Anti-sigma factor antagonists belong to a family of bacterial proteins that help control which genes are transcribed. The target here is one from Actinokineospora, and the binder is a nanobody, a single small antibody domain that makes contact mainly through three loops, CDR1 to CDR3. The site poses a mixed chemical problem. Part of it is greasy, with a tryptophan, leucines and valines on or beside helices. Part is nearly bare, where glycines leave the backbone exposed. Around these lie charges, with arginines and an aspartate close together. A binder has to find a side chain to suit each patch without spoiling its neighbors.

Every structure and every effect on binding described here was computed from models, and none has been tested in the laboratory. Residues are numbered in sequence along each chain, so the nanobody numbers do not follow an antibody scheme.

Target sequence: MPGAGIDVSSEETSSHLIARFAGELDLATAPVARAALDDAVRAVGGRHLVVDLTGLTFLGSPGLGLLVNAWGRCAGGGAPFTVVAPPGGAPHRVLEVTGLIGSITVVEGVWEVVGSEAIDPPGQ

Starting nanobody: QVQLQESGGGLVQAGGSLRLSCAASGSISSLDIMTWYRQAPGKQREWVATMLSGGKTPYASSVEGRFTLSRDNAKNTVYLQMNSLKPEDTAVYYCNLFQLDDEYWGQGTQVTVSS

Predicted complex (target, then binder):
């Protein structure tokens, strides 16, 4: 469902599921983001869920709650959970001021998470 | 529909303790995500602690070592034990519950820590 202010997509590997969000995540777009995150958590199957917020220009309180929910569900399923939020972006600032950045794993780019899988295909 | 009711807030001297309760009107399972947030006047809402699915309980660095989450399944209640309180802990504390994709909030309980 194309959102009026948010675009969502996903990408999978054998070790990761990457859910990407671009645009604004606020009260109006939260239903689209919620559905995408629910699908990602259901599909991840113990793999590493990567929530890529690089394309977000706004992250409101409804979006923060969705991230905490996905994080909590992944912990129960044994799936590692990482948020991509480059410094200087709006989502990074929100994660800082709300205090989550020290507890949720936050990295600057997807390469910090998926690069090791790309190096290691044979013998795994 | 689940309703959440916070209680246990109040006025306390610095160094004191309070225990907040978040009682749910329905059953809470190990798959549910319970979170405490707080908001001081004029500030952004701050994450305090989450009970993750599977039982781990991460805390914000500002409260780690002083606050403890626990739950009582028979009462469908989550507790936030707050020790060694500081004036900086003064805020309205909100309980949040996600059951699957349904999100519920309590009305909040005021905690005031005087120096």
């Amino acid at each position: 469902m194309p959102g009026a202010g948010i675009d969502v997509s996903s990408e999978e590997t054998s070790s990761h599921l990457i859910a990407r969000f671009a645009g604004e995540l606020d009260l109006a777009t939260a239903p689209v983001a919620r559905a995408a995150l629910d699908d990602a958590v259901r599909a991840v199957g113990g793999r590493h869920l990567v929530v890529d917020l690089t394309g977000l220009t706004f992250l409101g309180s409804p979006g923060l709650g969705l991230l905490v929910n996905a994080w909590g569900r992944c912990a129960g399923g044994g799936a590692p959970f990482t948020v991509v939020a480059p410094p200087g972006g709006a989502p990074h600032r929100v994660l800082e001021v709300t205090g989550l950045i020290g507890s949720i794993t936050v990295v600057e780019g997807v390469w910090e998470v998926v690069g090791s899988e790309a190096i290691d295909p044979p013998g795994q | 529909q689940v309703q959440l009711q916070e209680s246990g807030g109040g006025l306390v001297q610095a160094g004191g303790s309070l225990r907040l309760s978040c009682a749910a009107s329905g059953s809470i399972s190990s798959l549910d995500i319970m979170t405490w947030y707080r908001q001081a006047p004029g500030k952004q809402r701050e994450w305090v602690a989450t009970m993750l699915s599977g039982g781990k309980t991460p805390y914000a660095s500002s409260v780690e070592g002083r606050f403890t989450l626990s739950r009582d399944n028979a009462k469908n209640t989550v507790y936030l034990q707050m020790n060694s309180l500081k004036p900086e802990d003064t805020a309205v504390y909100y309980c949040n519950l996600f059951q699957l994709d349904d999100e519920y909030w309590g009305q909040g309980t005021q905690v005031t820590v005087s120096s």

In the starting model, the nanobody's W47, L52 and P58 met the target's W71, while its F98 sat on the target's G65, L66 and N69. The binder's D101 lay among charges, paired with the target's R73 and near both R34 and D38. This design was the first current lead.

The first trial was P58Y, in CDR2. It was a much poorer predicted binder, so the lead stayed as it was. P58 had rested against the target's W71, and with tyrosine the model no longer settled on a trustworthy placement. Tyrosine is aromatic and could in principle suit a tryptophan, but it is also much larger than proline, and its bulk may have been the trouble.

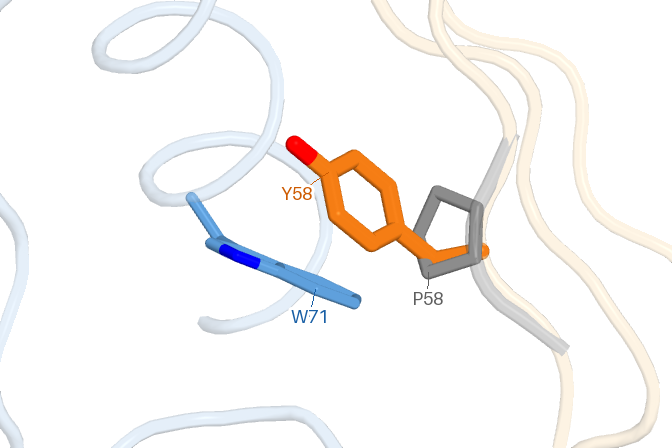
P58Y beside the target's W71, with the old side chain in gray, the new one in orange and the target's residues in blue, laid onto the earlier design's pose. Here and below, any dashes link polar atoms that lie close in one sampled model; some don't hold up in repeat predictions, and the text doesn't count them.

Trial 2 made the replacement L52Q, also in CDR2. The calculation strongly disfavored it, and L52 was kept. That leucine had nestled against the target's W71, G72 and A75, and the glutamine variant gave no dependable pose. The likely reason is polarity: glutamine is close to leucine in size but gains little from a greasy surface.

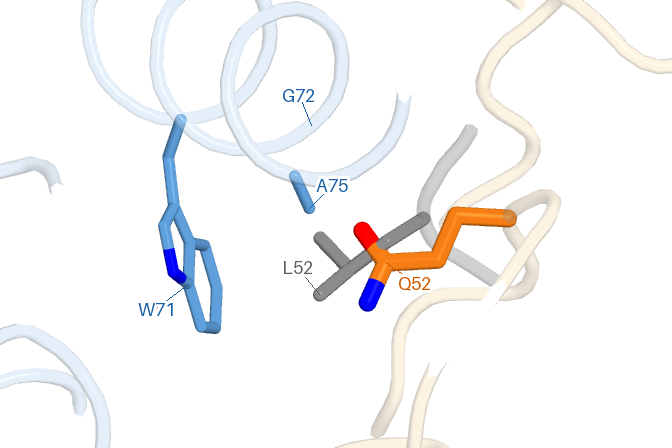
L52Q near the target's W71, G72 and A75, laid onto the earlier design's pose.

Trial 3 joined two CDR3 replacements, F98Q + D101N. The pair was far less likely to bind, by the model, and neither was carried forward. F98 had covered the target's G65, L66 and N69, while D101 had formed a salt bridge with R73. Neither new side chain was placed with confidence. The pair removed an aromatic ring and a negative charge at once, so this trial could not say which loss mattered.

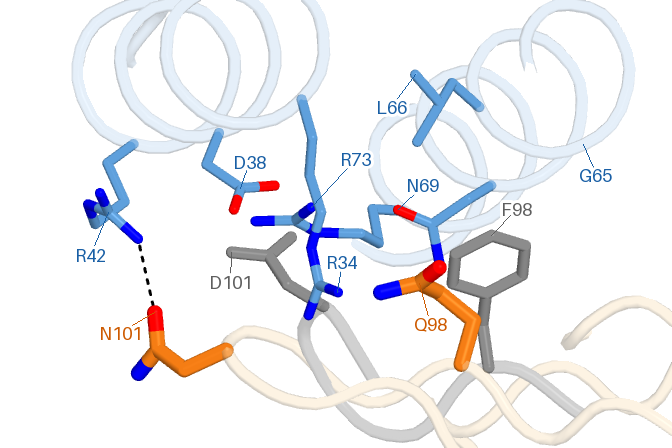
F98Q + D101N in CDR3, with the target's R34, D38, R42, G65, L66, N69 and R73.

Trial 4 turned to CDR1 with I33Y. A large predicted loss followed, and the lead was unchanged. I33 had touched the target's G72 and R73, a spot where isoleucine is compact and nonpolar. The tyrosine version had no reliable pose, perhaps because the larger ring was hard to fit there.

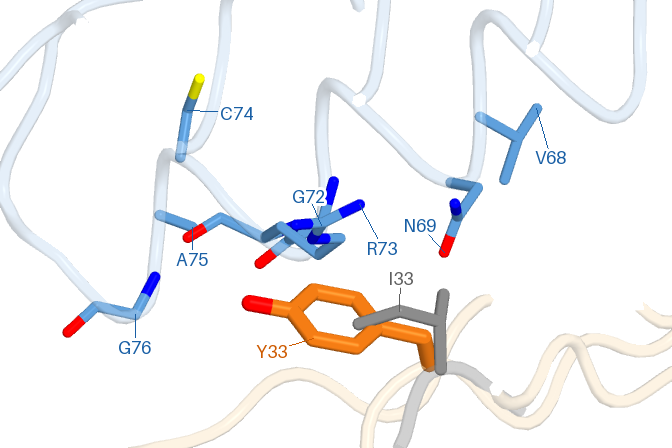
I33Y near the target's V68, N69, G72, R73, C74, A75 and G76, laid onto the earlier design's pose.

Trial 5 tested F98Q by itself. It was again a much poorer predicted binder, and F98 stayed. Without any change at D101, the model still lost its confident placement against G65, L66 and N69. The glutamine alone was therefore enough for a large predicted loss, plausibly because a polar chain replaced a broad greasy ring.

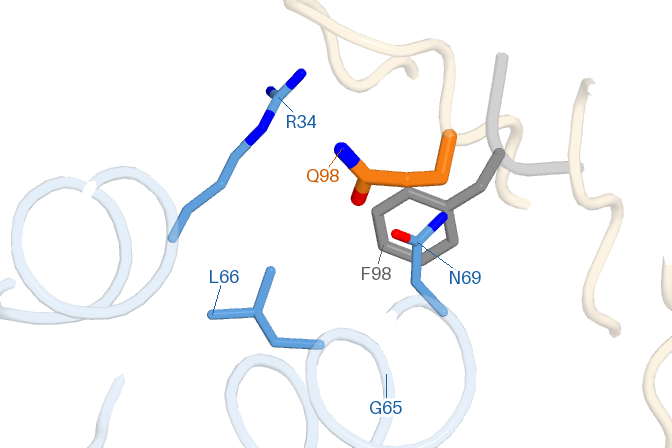
F98Q near the target's R34, G65, L66 and N69.

Trial 6 kept to the same position with F98A. The calculation disfavored it plainly, though a pose could still be read, and the lead held. A98 touched only the target's N69, and its backbone hydrogen-bonded to R73. The nanobody also shifted: W47 gained contact with V68 but lost its backbone hydrogen bond with T98, L52 let go of A75, and S53 lost its backbone bond with G72. Alanine is nonpolar but small, so it probably left much of the patch uncovered.

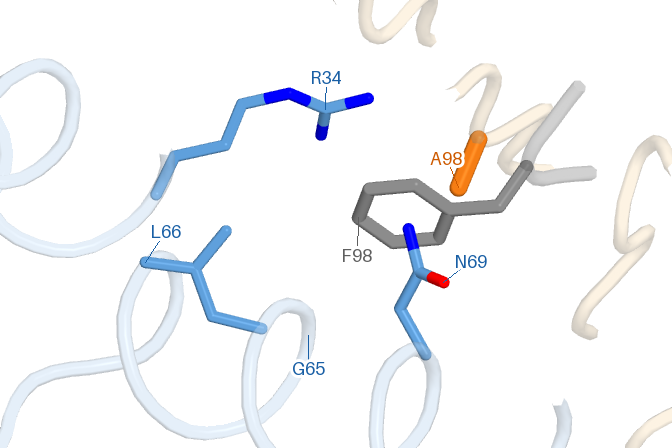
F98A near the target's R34, G65, L66 and N69.

Trial 7 combined T50I in CDR2 with L100V in CDR3. Together they were far less likely to bind, by the model, and both were dropped. T50 had only grazed the target's V68 and W71, and the binder's L100 had lightly met N69 and R73. No firm pose emerged for the pair, and the slight starting contacts do not explain so large a drop.

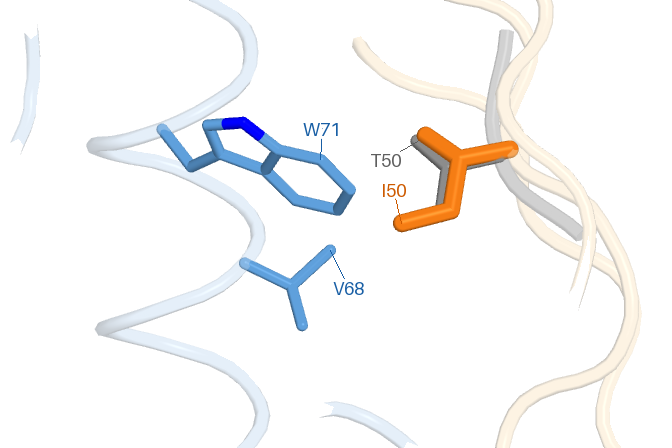
T50I, from the trial that paired it with L100V, near the target's V68 and W71, laid onto the earlier design's pose.

Trial 8 tried T50I without its partner. It brought a large predicted loss once more, and T50 was retained. Isoleucine might look welcome beside a valine and a tryptophan, yet the model could not place it securely. One possibility is that the position needs threonine's hydroxyl, which isoleucine lacks, although the contacts do not show what that group does.

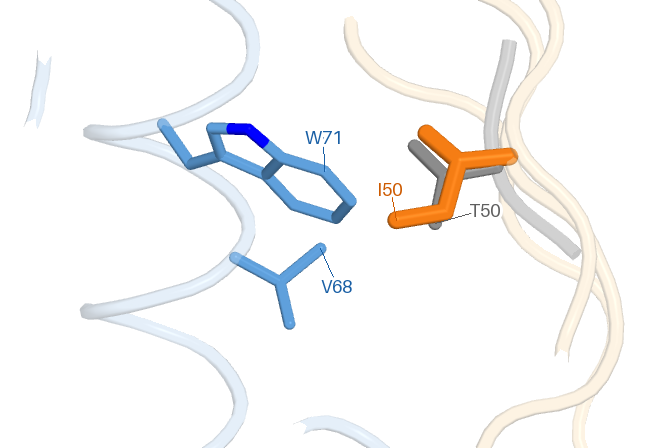
T50I alone, near the target's V68 and W71, laid onto the earlier design's pose.

Trial 9 was S53L, in CDR2. The model rated it a much poorer binder, and the lead did not change. S53 had met the target through its backbone, which hydrogen-bonded with the backbones of G72 and G76. With leucine there, the pose was no longer trustworthy. A greasy side chain may be a poor match for a spot where the contacts are polar.

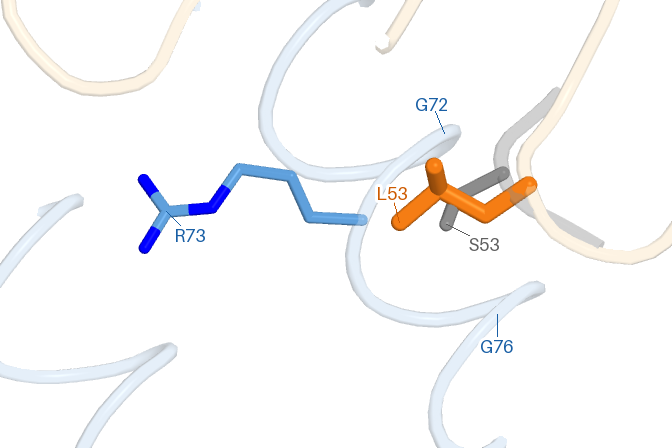
S53L near the target's G72, R73 and G76, laid onto the earlier design's pose.

Trial 10 paired T50V in CDR2 with D101M in CDR3. The calculation strongly disfavored the combination, so the lead kept both original residues. Valine, like isoleucine, has no hydroxyl, and methionine cannot form the salt bridge D101 had made with the target's R73. Either change could have cost the design its confident pose, and this trial does not separate them.

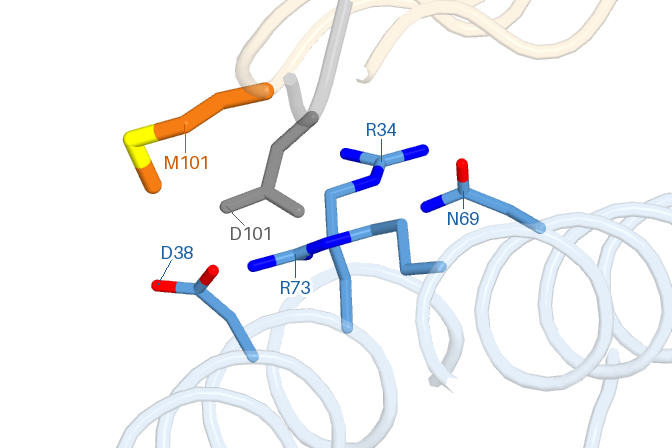
D101M, from the trial that paired it with T50V, near the target's R34, D38, N69 and R73, laid onto the earlier design's pose.

Trial 11 was T35S, a small change in CDR1. Even so, the variant was far less likely to bind, by the model, and T35 stayed. Threonine had made only slight contact with the target's V68, and serine differs from it by a single methyl group. The model lost confidence in the pose, but the contacts do not account for a loss of this size.

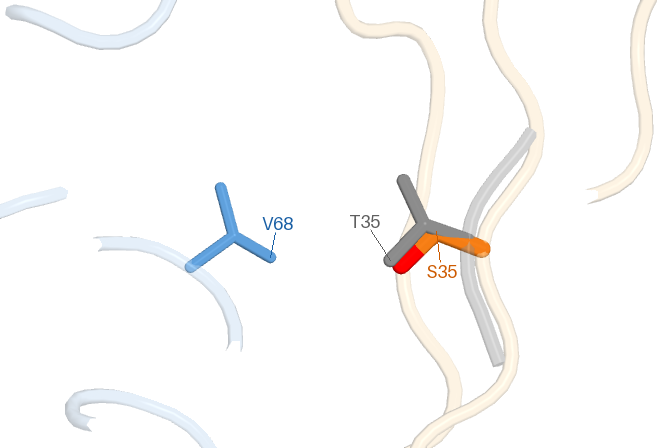
T35S near the target's V68, laid onto the earlier design's pose.

Trial 12 replaced an acid in CDR3 with a greasy residue, E103L. It was a much poorer predicted binder and was not carried forward. The binder's E103 had just brushed the target's G65. In the variant the nanobody took up a different pose, with L103 against the target's V97 and T98. Leucine may have favored this other, greasier contact at the expense of the original arrangement.

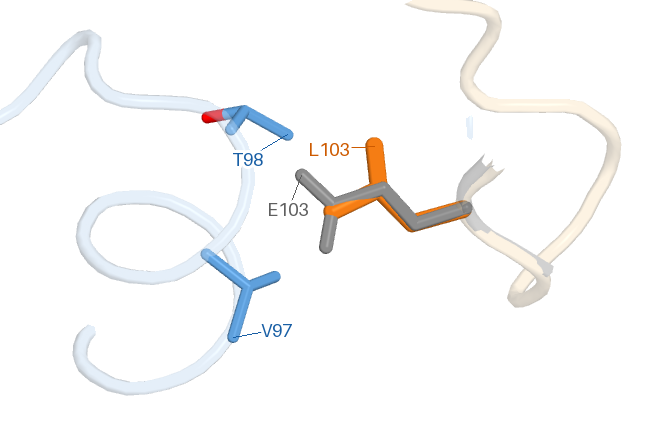
E103L near the target's V97 and T98, with the old binder laid onto the new pose.

Trial 13 returned to CDR2 with S53T. This was a plain predicted loss, and serine was kept. The backbone bonds from S53 to the target's G72 and G76 gave way to one from threonine's side chain to the backbone of G72. D101 gained a backbone hydrogen bond to R34, but I33 lost its contact with R73. The exchange of contacts may simply have been unfavorable overall.

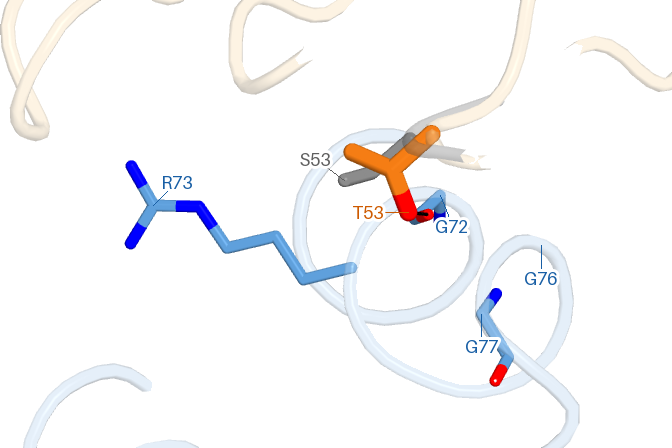
S53T near the target's G72, R73, G76 and G77.

Trial 14 combined G54K in CDR2 with D101Q in CDR3. The pair was strongly disfavored by the calculation, and the lead stood. G54 had scarcely met the target's G76, whereas D101 had its salt bridge with R73. Neither lysine nor glutamine was placed reliably. The pair added a positive charge and removed a negative one near a site with arginines, which may have hurt, but the two effects cannot be told apart.

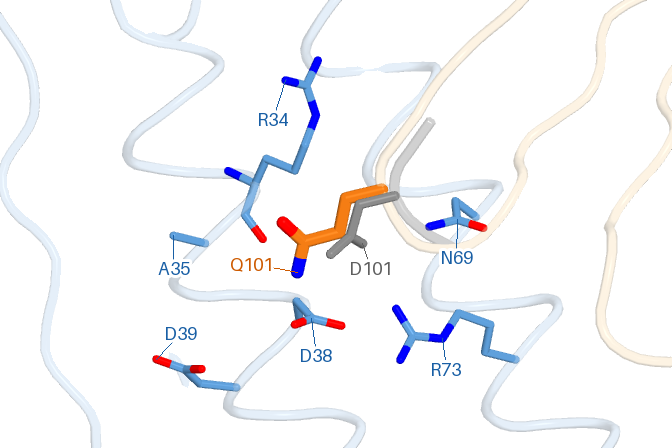
D101Q, from the trial that paired it with G54K, near the target's R34, A35, D38, D39, N69 and R73, laid onto the earlier design's pose.

Trial 15 was L100N, in CDR3. It was a better predicted binder and became the current lead. The binder's L100 had only lightly touched the target's N69 and R73, and N100 held no steady contact with the target at all. The gain is therefore not explained by new contacts. Asparagine is polar, and it may be more at ease than leucine where the target offers little greasy cover.

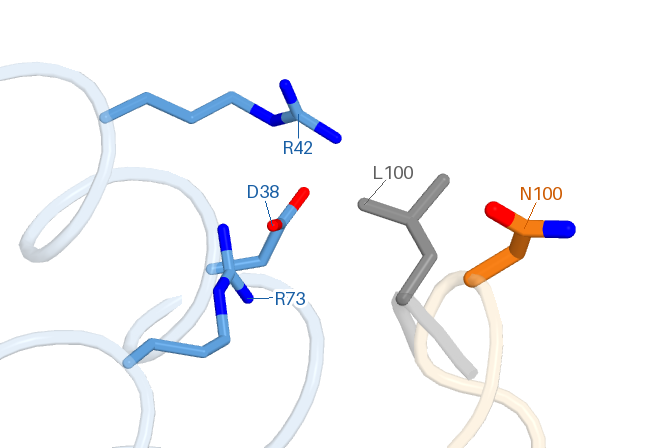
L100N near the target's D38, R42 and R73.

Trial 16, built on that lead, was F98W. The calculation favored it, and the tryptophan was carried forward. W98 kept the contacts with the target's G65, L66 and N69, and its side chain added a hydrogen bond to the backbone of G65. Tryptophan is larger than phenylalanine and can also hydrogen-bond, which fits both the gain here and the losses with alanine and glutamine.

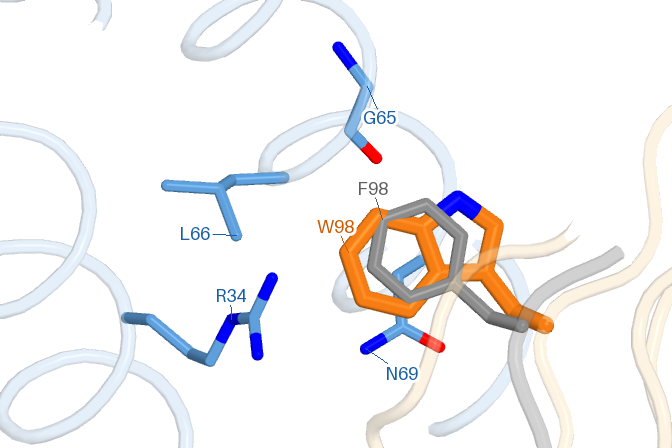
F98W near the target's R34, G65, L66 and N69.

Trial 17 changed two neighbors in CDR2, S53R + G54N. This was a predicted gain, and the pair joined the lead. R53 kept a backbone hydrogen bond with the target's G72 and lay against G72 and R73, despite the like charge of R73. N54 now rested on A75. In CDR3, D101 gained a backbone hydrogen bond to R34, and D102 formed a salt bridge with that same arginine. The longer polar side chains probably helped by reaching more of the target, but the credit cannot be divided between them.

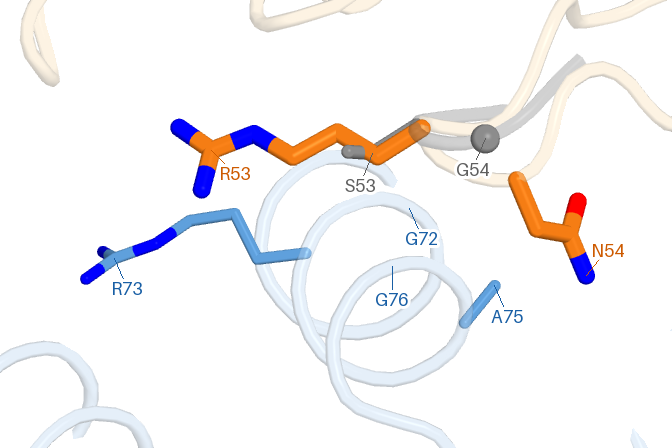
S53R + G54N near the target's G72, R73, A75 and G76.

Trial 18 was L52M, in CDR2. It came out about level with the current lead, so L52 was kept. Methionine held the same contacts as leucine, with the target's W71, G72 and A75, though D101 lost a hydrogen bond to N69. Both side chains are nonpolar and similar in size, which probably explains the near tie.

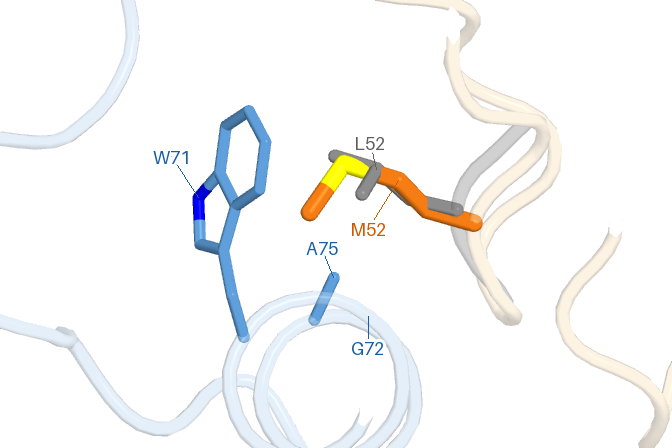
L52M near the target's W71, G72 and A75.

The best design overall was therefore the lead from trial 17, which carries L100N, F98W, S53R and G54N. It is a far better predicted binder than the starting nanobody, and its modeled interface is confident.

Final nanobody: QVQLQESGGGLVQAGGSLRLSCAASGSISSLDIMTWYRQAPGKQREWVATMLRNGKTPYASSVEGRFTLSRDNAKNTVYLQMNSLKPEDTAVYYCNLWQNDDEYWGQGTQVTVSS

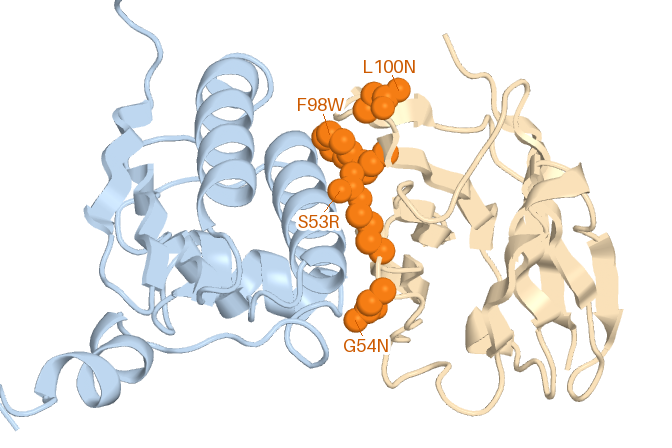
The whole final complex, with the target in pale blue, the nanobody in pale orange and the side chains that differ from the start as orange spheres.

What does this target want from a binder? The predictions favor a large aromatic side chain at position 98, over the target's G65, L66 and N69. Tryptophan did better than phenylalanine, alanine lost ground, and glutamine lost far more. At position 52, against W71, G72 and A75, they favor a nonpolar side chain of middling size: leucine and methionine were nearly equal, while glutamine fared badly. Compact residues also look best at 33 and 58, where isoleucine and proline each outdid tyrosine.

Beside the target's exposed glycines, arginine at 53 with asparagine at 54 is the favored pair, though neither was tried alone. Leucine and threonine at 53 are best avoided. The acids at 101 and 102 face the target's arginines and seem worth keeping, but the evidence is indirect, since every replacement of D101 came with another change and D102 was never varied.

Some positions matter more than their contacts suggest. The predictions favor keeping threonine at 50 and 35 and glutamate at 103, and they favor asparagine over leucine at 100. The broad caution is to avoid polar side chains on the greasy patches, and not to assume that a greasier or larger residue will help wherever there seems to be room.